The target is a DNA binding protein from unclassified Microviridae.

Target sequence: MILKVFSVFDSKLQVFNTPFFSRSAADASRSFSDLVRDSRTTVGQHPDDFFLYEIGQYSDETGELVASAPTQIAAATAFVSTIEDPKAAAPAKAEV

Starting binder sequence: HEKKVELLVEYKDKETGSITILRLTVTESEFKKYLNSPEYTLKFNEENDEYYLEWKNDDPEDYDLYLIIEKKYLQ

Computed backbone of the complex, before any changes:
Amino acid sequence: MILKVFSVFDSKLQVFNTPFFSRSAADASRSFSDLVRDSRTTVGQHPDDFFLYEIGQYSDETGELVASAPTQIAAATAFVSTIEDPKAAAPAKAEV
Amino acid sequence: HEKKVELLVEYKDKETGSITILRLTVTESEFKKYLNSPEYTLKFNEENDEYYLEWKNDDPEDYDLYLIIEKKYLQ
């Protein structure tokens, strides 16, 4: 099975935290959302600073770890609140 | 007091393949509307063991939209 490799980026420190594995961006996002909802975590206290990235793949059959260009999956602020209409909330083309 | 269903929304840019995920919270009534809507097709991803609703959007310059559903909401 190919697992995806994720890391939380700290934009104030400009560092990627220790990576972790997940089956999908959705599973990683649920875990990240739990951190955002927990007021005891640094992510929960400063959501403006943190972003979830996909950074590679891992094979549990071969042990091969392959890096990819870091791709932003979600900002922590996306999980402070919720949207109600997915078509109205779609991201604009001119993203930062 | 209607119970809420928490979903994830995945947007995939058709040109770049870039992904954005947001949290979508809806009522159970709204969730059933999505499940029964002709705009969406319910699918299962065997690789990730995930259910999702795929938005039927033919516009090549637009985004793909998926509503990611935990199994507990479909059982």
């Amino acid at each position: 099975m190919i697992l995806k490799v994720f890391s939380v980026f700290d934009s104030k420190l400009q560092v990627f935290n220790t990576p972790f594995f997940s089956r999908s961006a959705a599973d990683a996002s649920r875990s990240f959302s739990d951190l955002v909802r927990d007021s005891r975590t640094t992510v929960g206290q400063h959501p403006d600073d943190f972003f979830l990235y996909e950074i590679g793949q891992y094979s549990d059959e071969t042990g091969e770890l392959v890096a990819s260009a870091p791709t932003q999956i979600a900002a922590a602020t996306a999980f402070v609140s919720t949207i109600e209409d997915p078509k109205a909330a779609a991201p604009a083309k001119a993203e930062v | 007091h209607e119970k809420k269903v928490e979903l994830l929304v995945e947007y995939k840019d058709k040109e770049t393949g870039s992904i954005t995920i947001l949290r979508l919270t809806v009522t159970e009534s709204e969730f059933k509307k999505y499940l029964n809507s002709p705009e969406y097709t319910l699918k299962f991803n065997e690789e990730n063991d995930e259910y999702y609703l795929e938005w039927k959007n033919d516009d090549p310059e637009d985004y793909d939209l998926y509503l990611i559903i935990e199994k507990k909401y479909l059982q």

All structures and binding effects described here were computed, and none was measured in an experiment.

## Variant 1

Changing the binder's leucine 8 to glutamate, valine 9 to phenylalanine and leucine 22 to asparagine gave weaker predicted binding than the starting design. Neither could be placed reliably on the target, so contacts could not explain the difference. The start remained the running best.

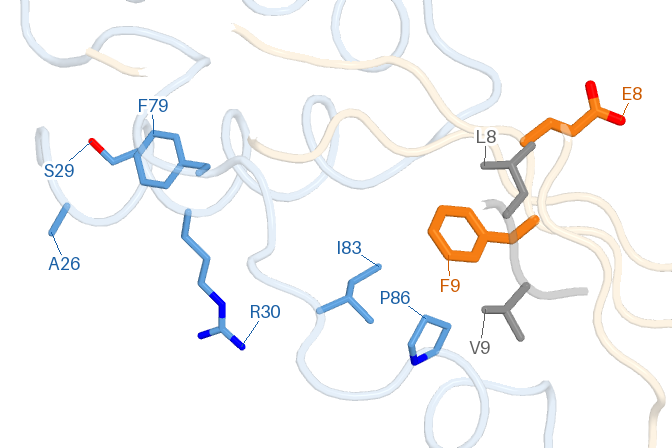
Valine 9 to phenylalanine and leucine 8 to glutamate, with old side chains in gray, new ones in orange and target residues, including Ala26, Arg30 and Pro86, in blue. Here and below, any dashes link polar atoms that lie close in one sampled model; the text goes by what most predictions agree on, which may be fewer bonds.

## Variant 2

Leucine 65 to phenylalanine left predicted affinity about the same. A larger, aromatic side chain on the binder's fifth strand did not settle how it docked, and was not kept.

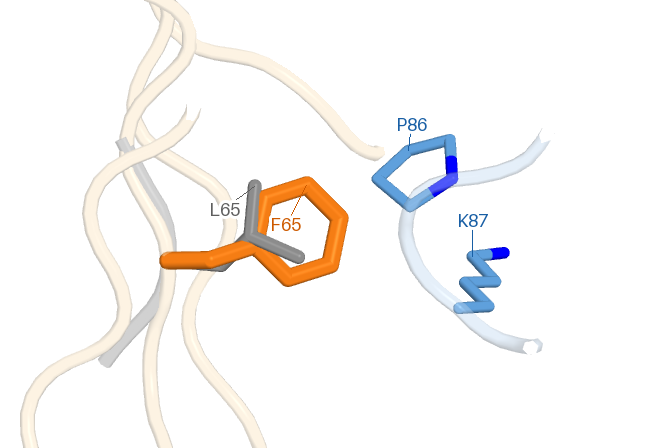
Leucine 65 to phenylalanine, with target Pro86 and Lys87.

## Variant 3

Tyrosine 34 to phenylalanine made no real difference by the score. Removing this hydroxyl from the binder's helix left its placement uncertain, and the tyrosine stayed.

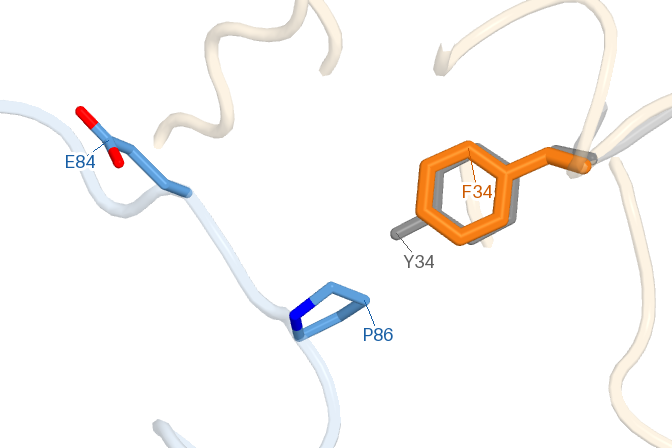
Tyrosine 34 to phenylalanine, with target Glu84 and Pro86.

## Variant 4

With threonine 25 changed to leucine, predicted binding was essentially unchanged. The greasier side chain on the second strand produced no dependable interface and was dropped.

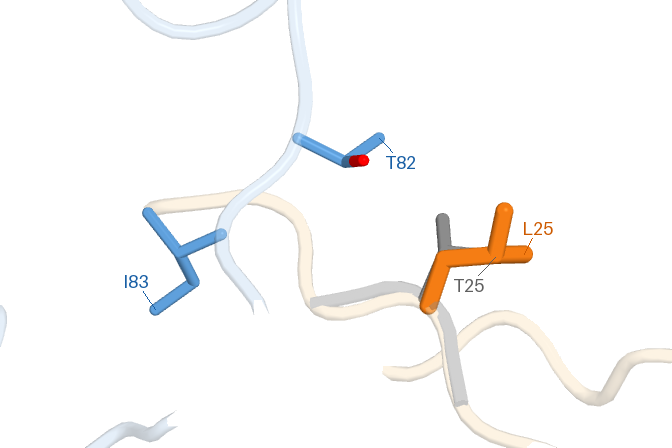
Threonine 25 to leucine, with target Thr82 and Ile83.

## Variant 5

Leucine 24 to phenylalanine and threonine 25 to isoleucine together made the binder less likely to bind, by the model. Docking was still unresolved, and neither second-strand substitution could be blamed individually.

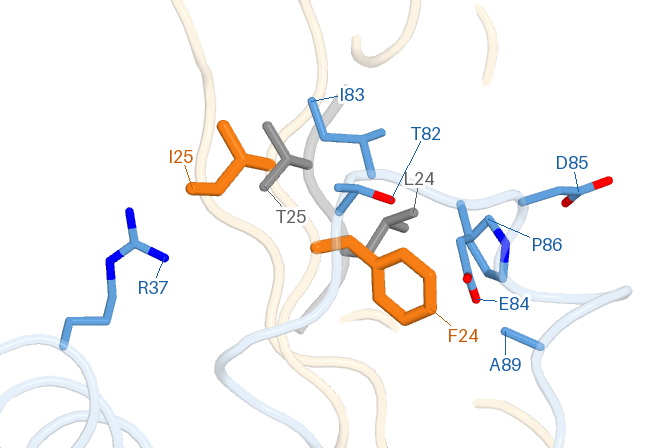
Leucine 24 to phenylalanine and threonine 25 to isoleucine, with target residues including Thr82, Ile83 and Pro86.

## Variant 6

Glutamate 6 to tryptophan, tyrosine 11 to valine and glutamate 47 to tyrosine left the score roughly level. These first-strand and loop substitutions yielded no trustworthy contacts, and none was retained.

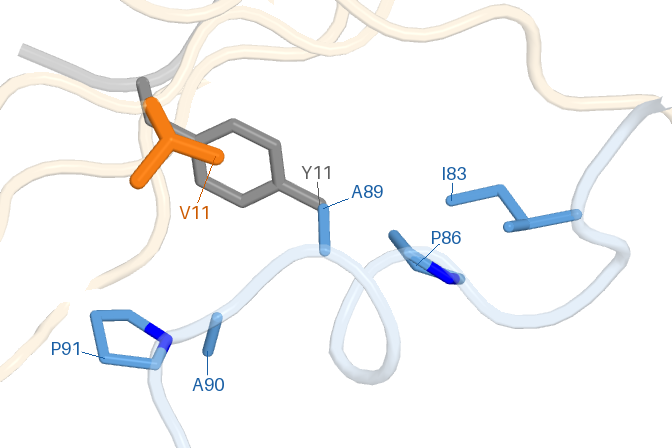
Tyrosine 11 to valine, with target residues including Pro86, Ala90 and Pro91.

## Variant 7

Glutamate 6 to arginine lowered predicted affinity. It reversed a charge on the first strand, but without a reliable complex the loss could not be traced to a target residue. The start was still the running best.

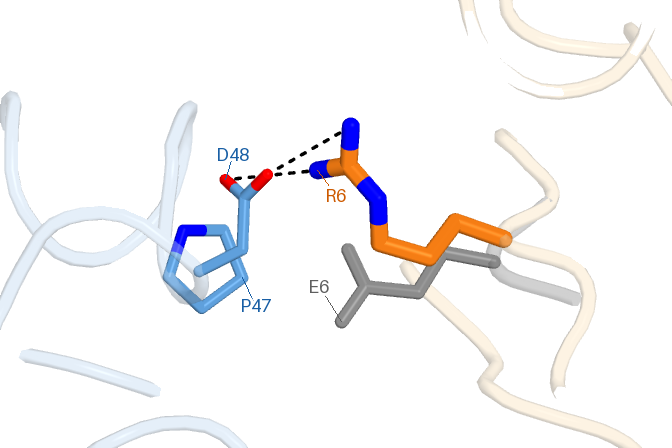
Glutamate 6 to arginine, with target Pro47 and Asp48 and the old binder laid onto the new pose.

## Variant 8

With leucine 24 changed to tyrosine, predicted binding was far stronger. The binder now had a well-defined position, with Tyr24 on its second strand resting against Ile83 and Pro86 in a target loop. A broad aromatic ring suits such nonpolar side chains and probably helped anchor the complex. Phenylalanine had not done this in variant 5, which hinted at a role for the hydroxyl, although a second substitution clouded that comparison. This variant became the running best.

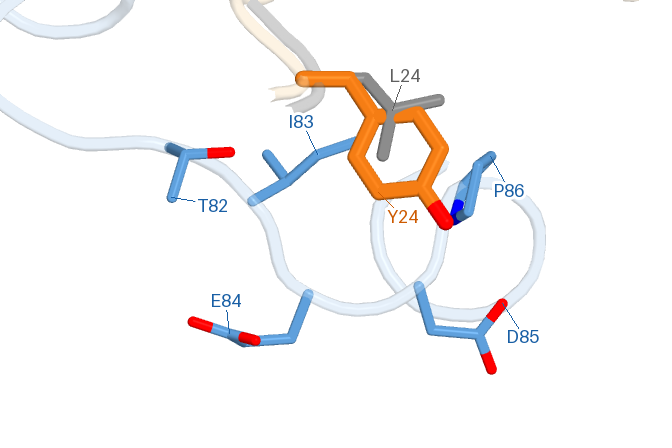
Leucine 24 to tyrosine, with the target loop from Thr82 to Pro86.

## Variant 9

Leucine 22 to isoleucine, arginine 23 to proline and asparagine 48 to aspartate were together predicted to bind more tightly. Binder Ile22 kept the leucine's contact with target Ile83 and also reached Ala78. Binder Arg23 had hydrogen-bonded to target Phe79, Thr82 and Ile83, but sat close to the like-charged Arg37. Proline gave up those bonds and lay against target Ala78 and Phe79, so relief of repulsion may have outweighed the loss.

In a binder loop, Asp48 stayed against target Ser24 and added a hydrogen bond from its backbone to target Arg23. Binder Tyr24 also gained one to the backbone of target Glu84. All three substitutions were carried forward, their separate contributions unknown.

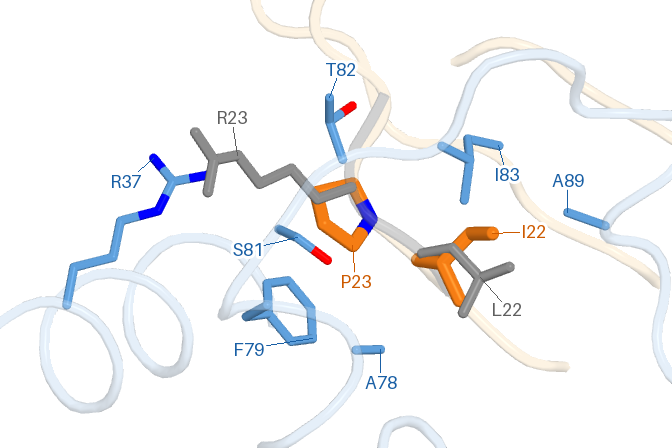
Arginine 23 to proline and leucine 22 to isoleucine, with target residues including Arg37, Ala78, Phe79 and Ile83.

## Variant 10

Predicted affinity was far lower after tyrosine 11 to leucine, aspartate 48 to proline and leucine 65 to phenylalanine. On the first strand, binder Tyr11 had hydrogen-bonded to the backbone of target Pro86 and lain against Pro86, Ala90 and Pro91. Leucine reached only Ala90. Binder Pro48 lost the backbone hydrogen bond to target Arg23, and the salt bridge from binder Asp49 to that arginine went too. Binder Phe65 kept the leucine's partners, target Pro86 and Lys87, making the other two substitutions the likelier causes. None was kept.

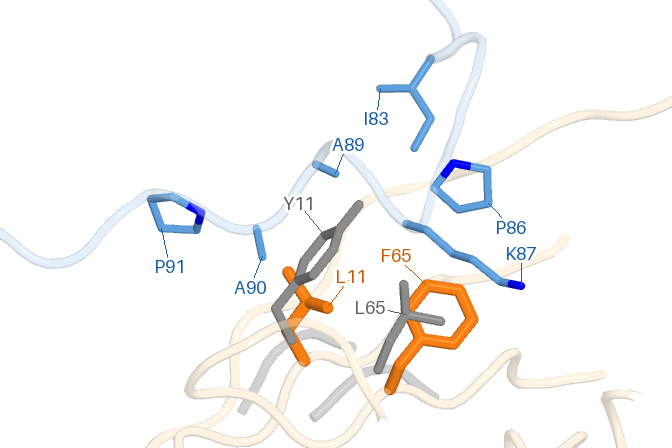
Tyrosine 11 to leucine and leucine 65 to phenylalanine, with target residues including Pro86, Lys87, Ala90 and Pro91.

## Variant 11

Tyrosine 24 to threonine, glutamate 50 to asparagine and glutamate 70 to lysine proved inferior to the running best by the score. Binder Thr24 touched and hydrogen-bonded to target Ile83 but no longer reached Glu84 or Pro86. Both binder glutamates had formed salt bridges with Arg30 on a target helix. Asn50 made hydrogen bonds to Arg30 and target Asp27 instead, while Lys70 brought a positive charge beside the arginine. The smaller anchor and poorer charge pairing could each have contributed.

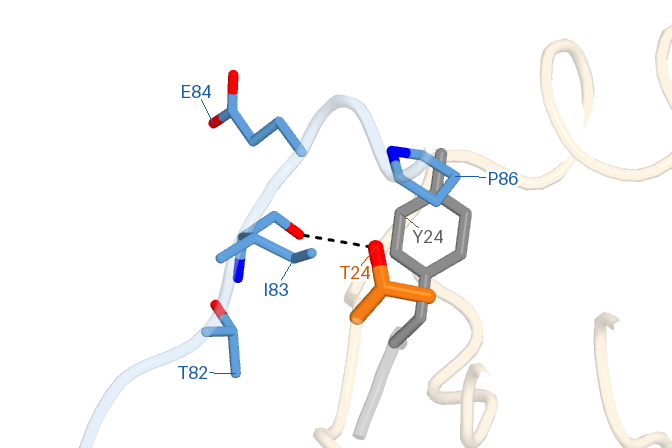
Tyrosine 24 to threonine, with target Thr82, Ile83, Glu84 and Pro86.

## Variant 12

Proline 23 to tyrosine with leucine 65 to isoleucine weakened predicted binding. Binder Tyr23 still touched target Phe79 and gained hydrogen bonds to Arg37 and the Ala78 backbone. However, binder Ile65 touched target Lys87 without reaching Pro86, and binder Ile68 left target Ala26. The new hydrogen bonds may not have repaid that lost packing, and both substitutions were dropped.

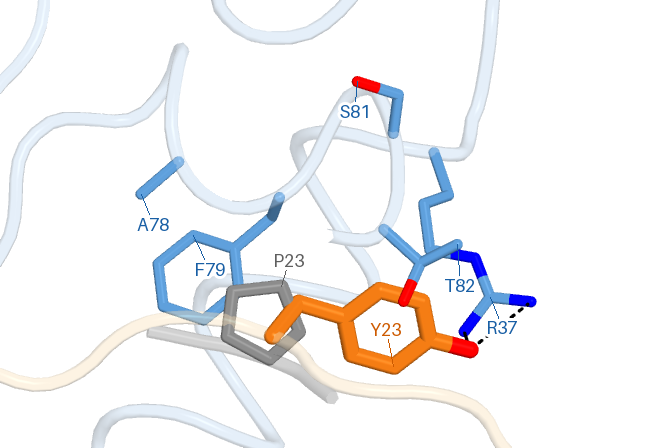
Proline 23 to tyrosine, with target residues including Arg37, Ala78 and Phe79.

## Variant 13

Glutamate 70 to aspartate had little effect on predicted affinity. The shorter loop residue preserved both the contact and the salt bridge with target Arg30, suggesting that charge mattered more than length here. The running best kept its glutamate.

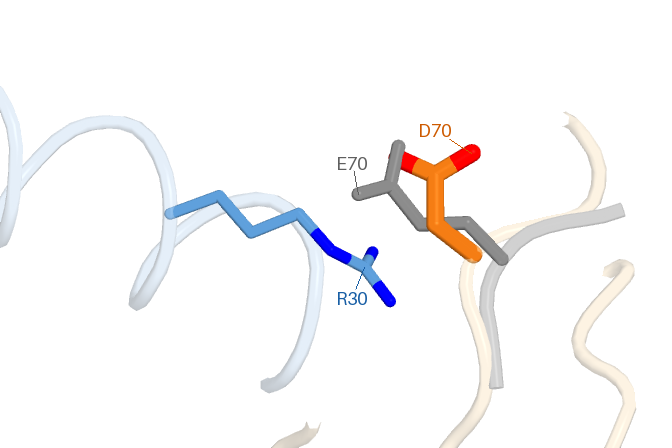
Glutamate 70 to aspartate, with target Arg30.

## Variant 14

Threonine 25 to isoleucine and tyrosine 40 to tryptophan raised predicted affinity. Binder Ile25 retained the hydrogen bond from its backbone to target Thr82 and now also nestled against that residue. Isoleucine keeps threonine's strand-favoring branched shape while offering more nonpolar surface. On the third strand, binder Trp40 only grazed target Lys87, as the tyrosine had. Elsewhere, binder Glu50 gained a hydrogen bond to target Ser24. The contacts pointed more toward Ile25 than Trp40, but neither was tested alone. Both joined the running best.

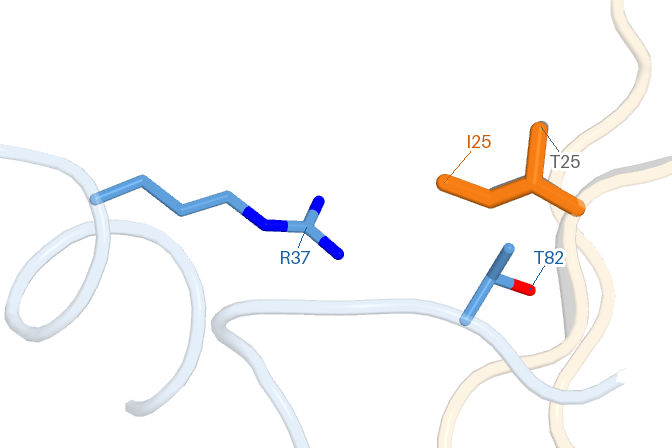
Threonine 25 to isoleucine, with target Arg37 and Thr82.

## Variant 15

Aspartate 49 to threonine and leucine 67 to serine made binding far less likely, by the model. The binder could no longer be placed with any certainty. Its Asp49, on the fourth strand, had formed a salt bridge with target Arg23, and its Leu67, on the fifth, had rested on target Pro86. Threonine lacks the charge and serine the nonpolar bulk, so either loss, or both, may have undone the interface.

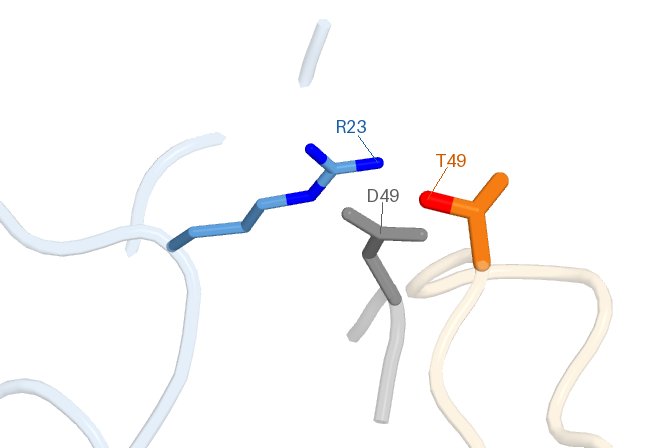
Aspartate 49 to threonine, with target Arg23 and the variant laid onto the earlier design's pose.

## Variant 16

Combining tyrosine 11 to phenylalanine, tyrosine 34 to lysine and glutamate 39 to lysine gave weaker predicted binding. Binder Phe11 lay against target Ala89, Ala90 and Pro91 but lost Pro86, having no hydroxyl to bond with its backbone. Binder Tyr34 had only brushed target Pro86, whereas Glu39 had formed a salt bridge with target Lys87. Neither new lysine made a lasting contact. The lost polar pairings plausibly contributed, and the running best stood.

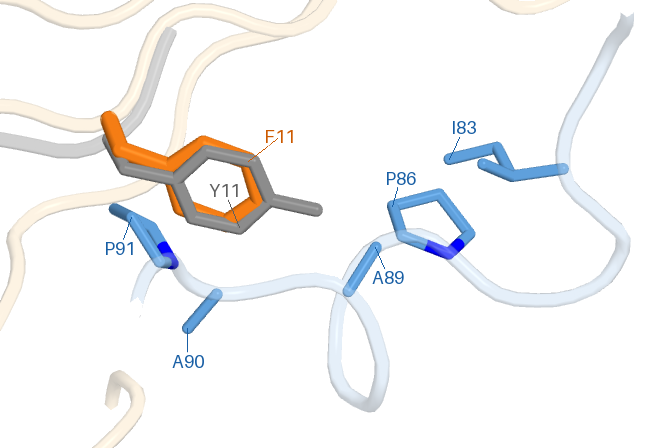
Tyrosine 11 to phenylalanine, with target residues including Pro86, Ala89, Ala90 and Pro91.

## Variant 17

Isoleucine 21 to leucine with glutamate 47 to tryptophan was inferior by the score. On the second strand, binder Leu21 preserved the contacts with target Ala25 and Ile73, including the backbone pairing with Ile73. Binder Trp47 lost the hydrogen bond from its backbone to target Arg23 and scarcely met that residue. This was the more visible loss, though a poorer leucine fit could not be excluded.

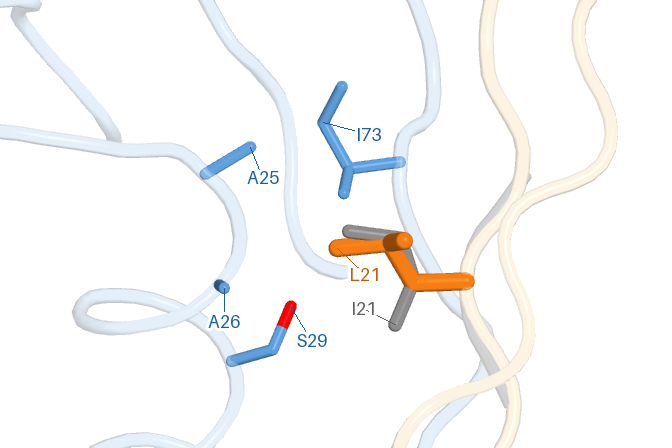
Isoleucine 21 to leucine, with target Ala25, Ala26, Ser29 and Ile73.

## Variant 18

With isoleucine 21 changed to phenylalanine, the binder was predicted to bind far more weakly. The ring kept the old contacts and extended to target Ala26 and Ser29, but binder Ile19 lost target Ile73 and binder Ile68 lost Ala26. Phenylalanine was probably too bulky beside the target helix, gaining contacts at its neighbors' expense.

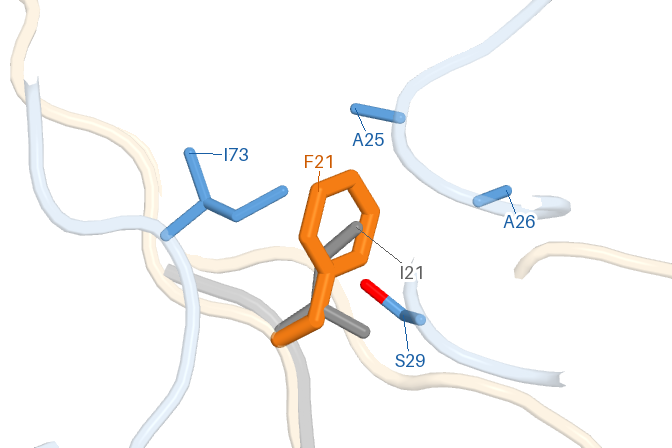
Isoleucine 21 to phenylalanine, with target Ala25, Ala26, Ser29 and Ile73.

## Variant 19

Isoleucine 19 to leucine lowered predicted affinity. On the binder's second strand, isoleucine had sat against target Ile73, whereas leucine only skimmed Ala25, Gln72 and Ile73. Binder Tyr11 also lost its packing against target Pro86, and binder Ile68 left Ala26. The two isomers branch at different carbons, so shape was the likely difference.

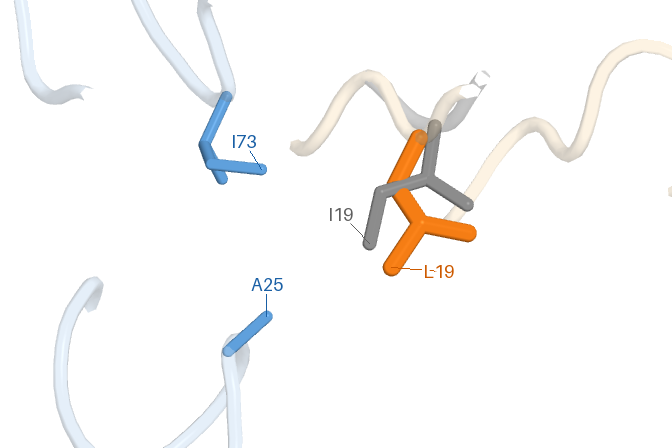
Isoleucine 19 to leucine, with target Ala25 and Ile73.

## What the predictions favor

The overall best was variant 14, with far stronger predicted binding than the start and a confidently modeled interface. It carried Ile22, Pro23, Tyr24, Ile25, Trp40 and Asp48.

Final binder sequence: HEKKVELLVEYKDKETGSITIIPYIVTESEFKKYLNSPEWTLKFNEEDDEYYLEWKNDDPEDYDLYLIIEKKYLQ

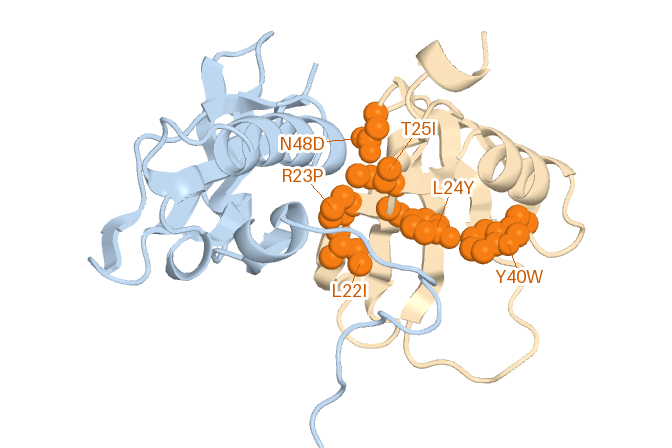
The final complex, with the target in pale blue, the binder in pale orange and side chains that differ from the start as orange spheres.

The predictions favored a binder whose second strand ran along a largely nonpolar target surface. The clearest single gain came from tyrosine at binder position 24, against target Ile83 and Pro86. Isoleucines suited binder positions 19 and 21 beside target Ile73. With less direct evidence, so did Ile22 and Pro23 beside target Ala78, and Ile25 beside Thr82. Around target Pro86, the favored design kept Tyr11, with its hydroxyl, and leucines at 65 and 67.

The target's positive charges were best met by acids: binder Asp49 for target Arg23, Glu50 and either acid at 70 for Arg30, Glu39 for Lys87, and Glu6 for Arg37.

The predictions argued most directly against a bulky ring at binder position 21 and leucine at 19. Combined substitutions also cautioned against shrinking the tyrosines or Leu67, disturbing positions 47 to 49, and placing positive side chains beside the target's arginines or Lys87.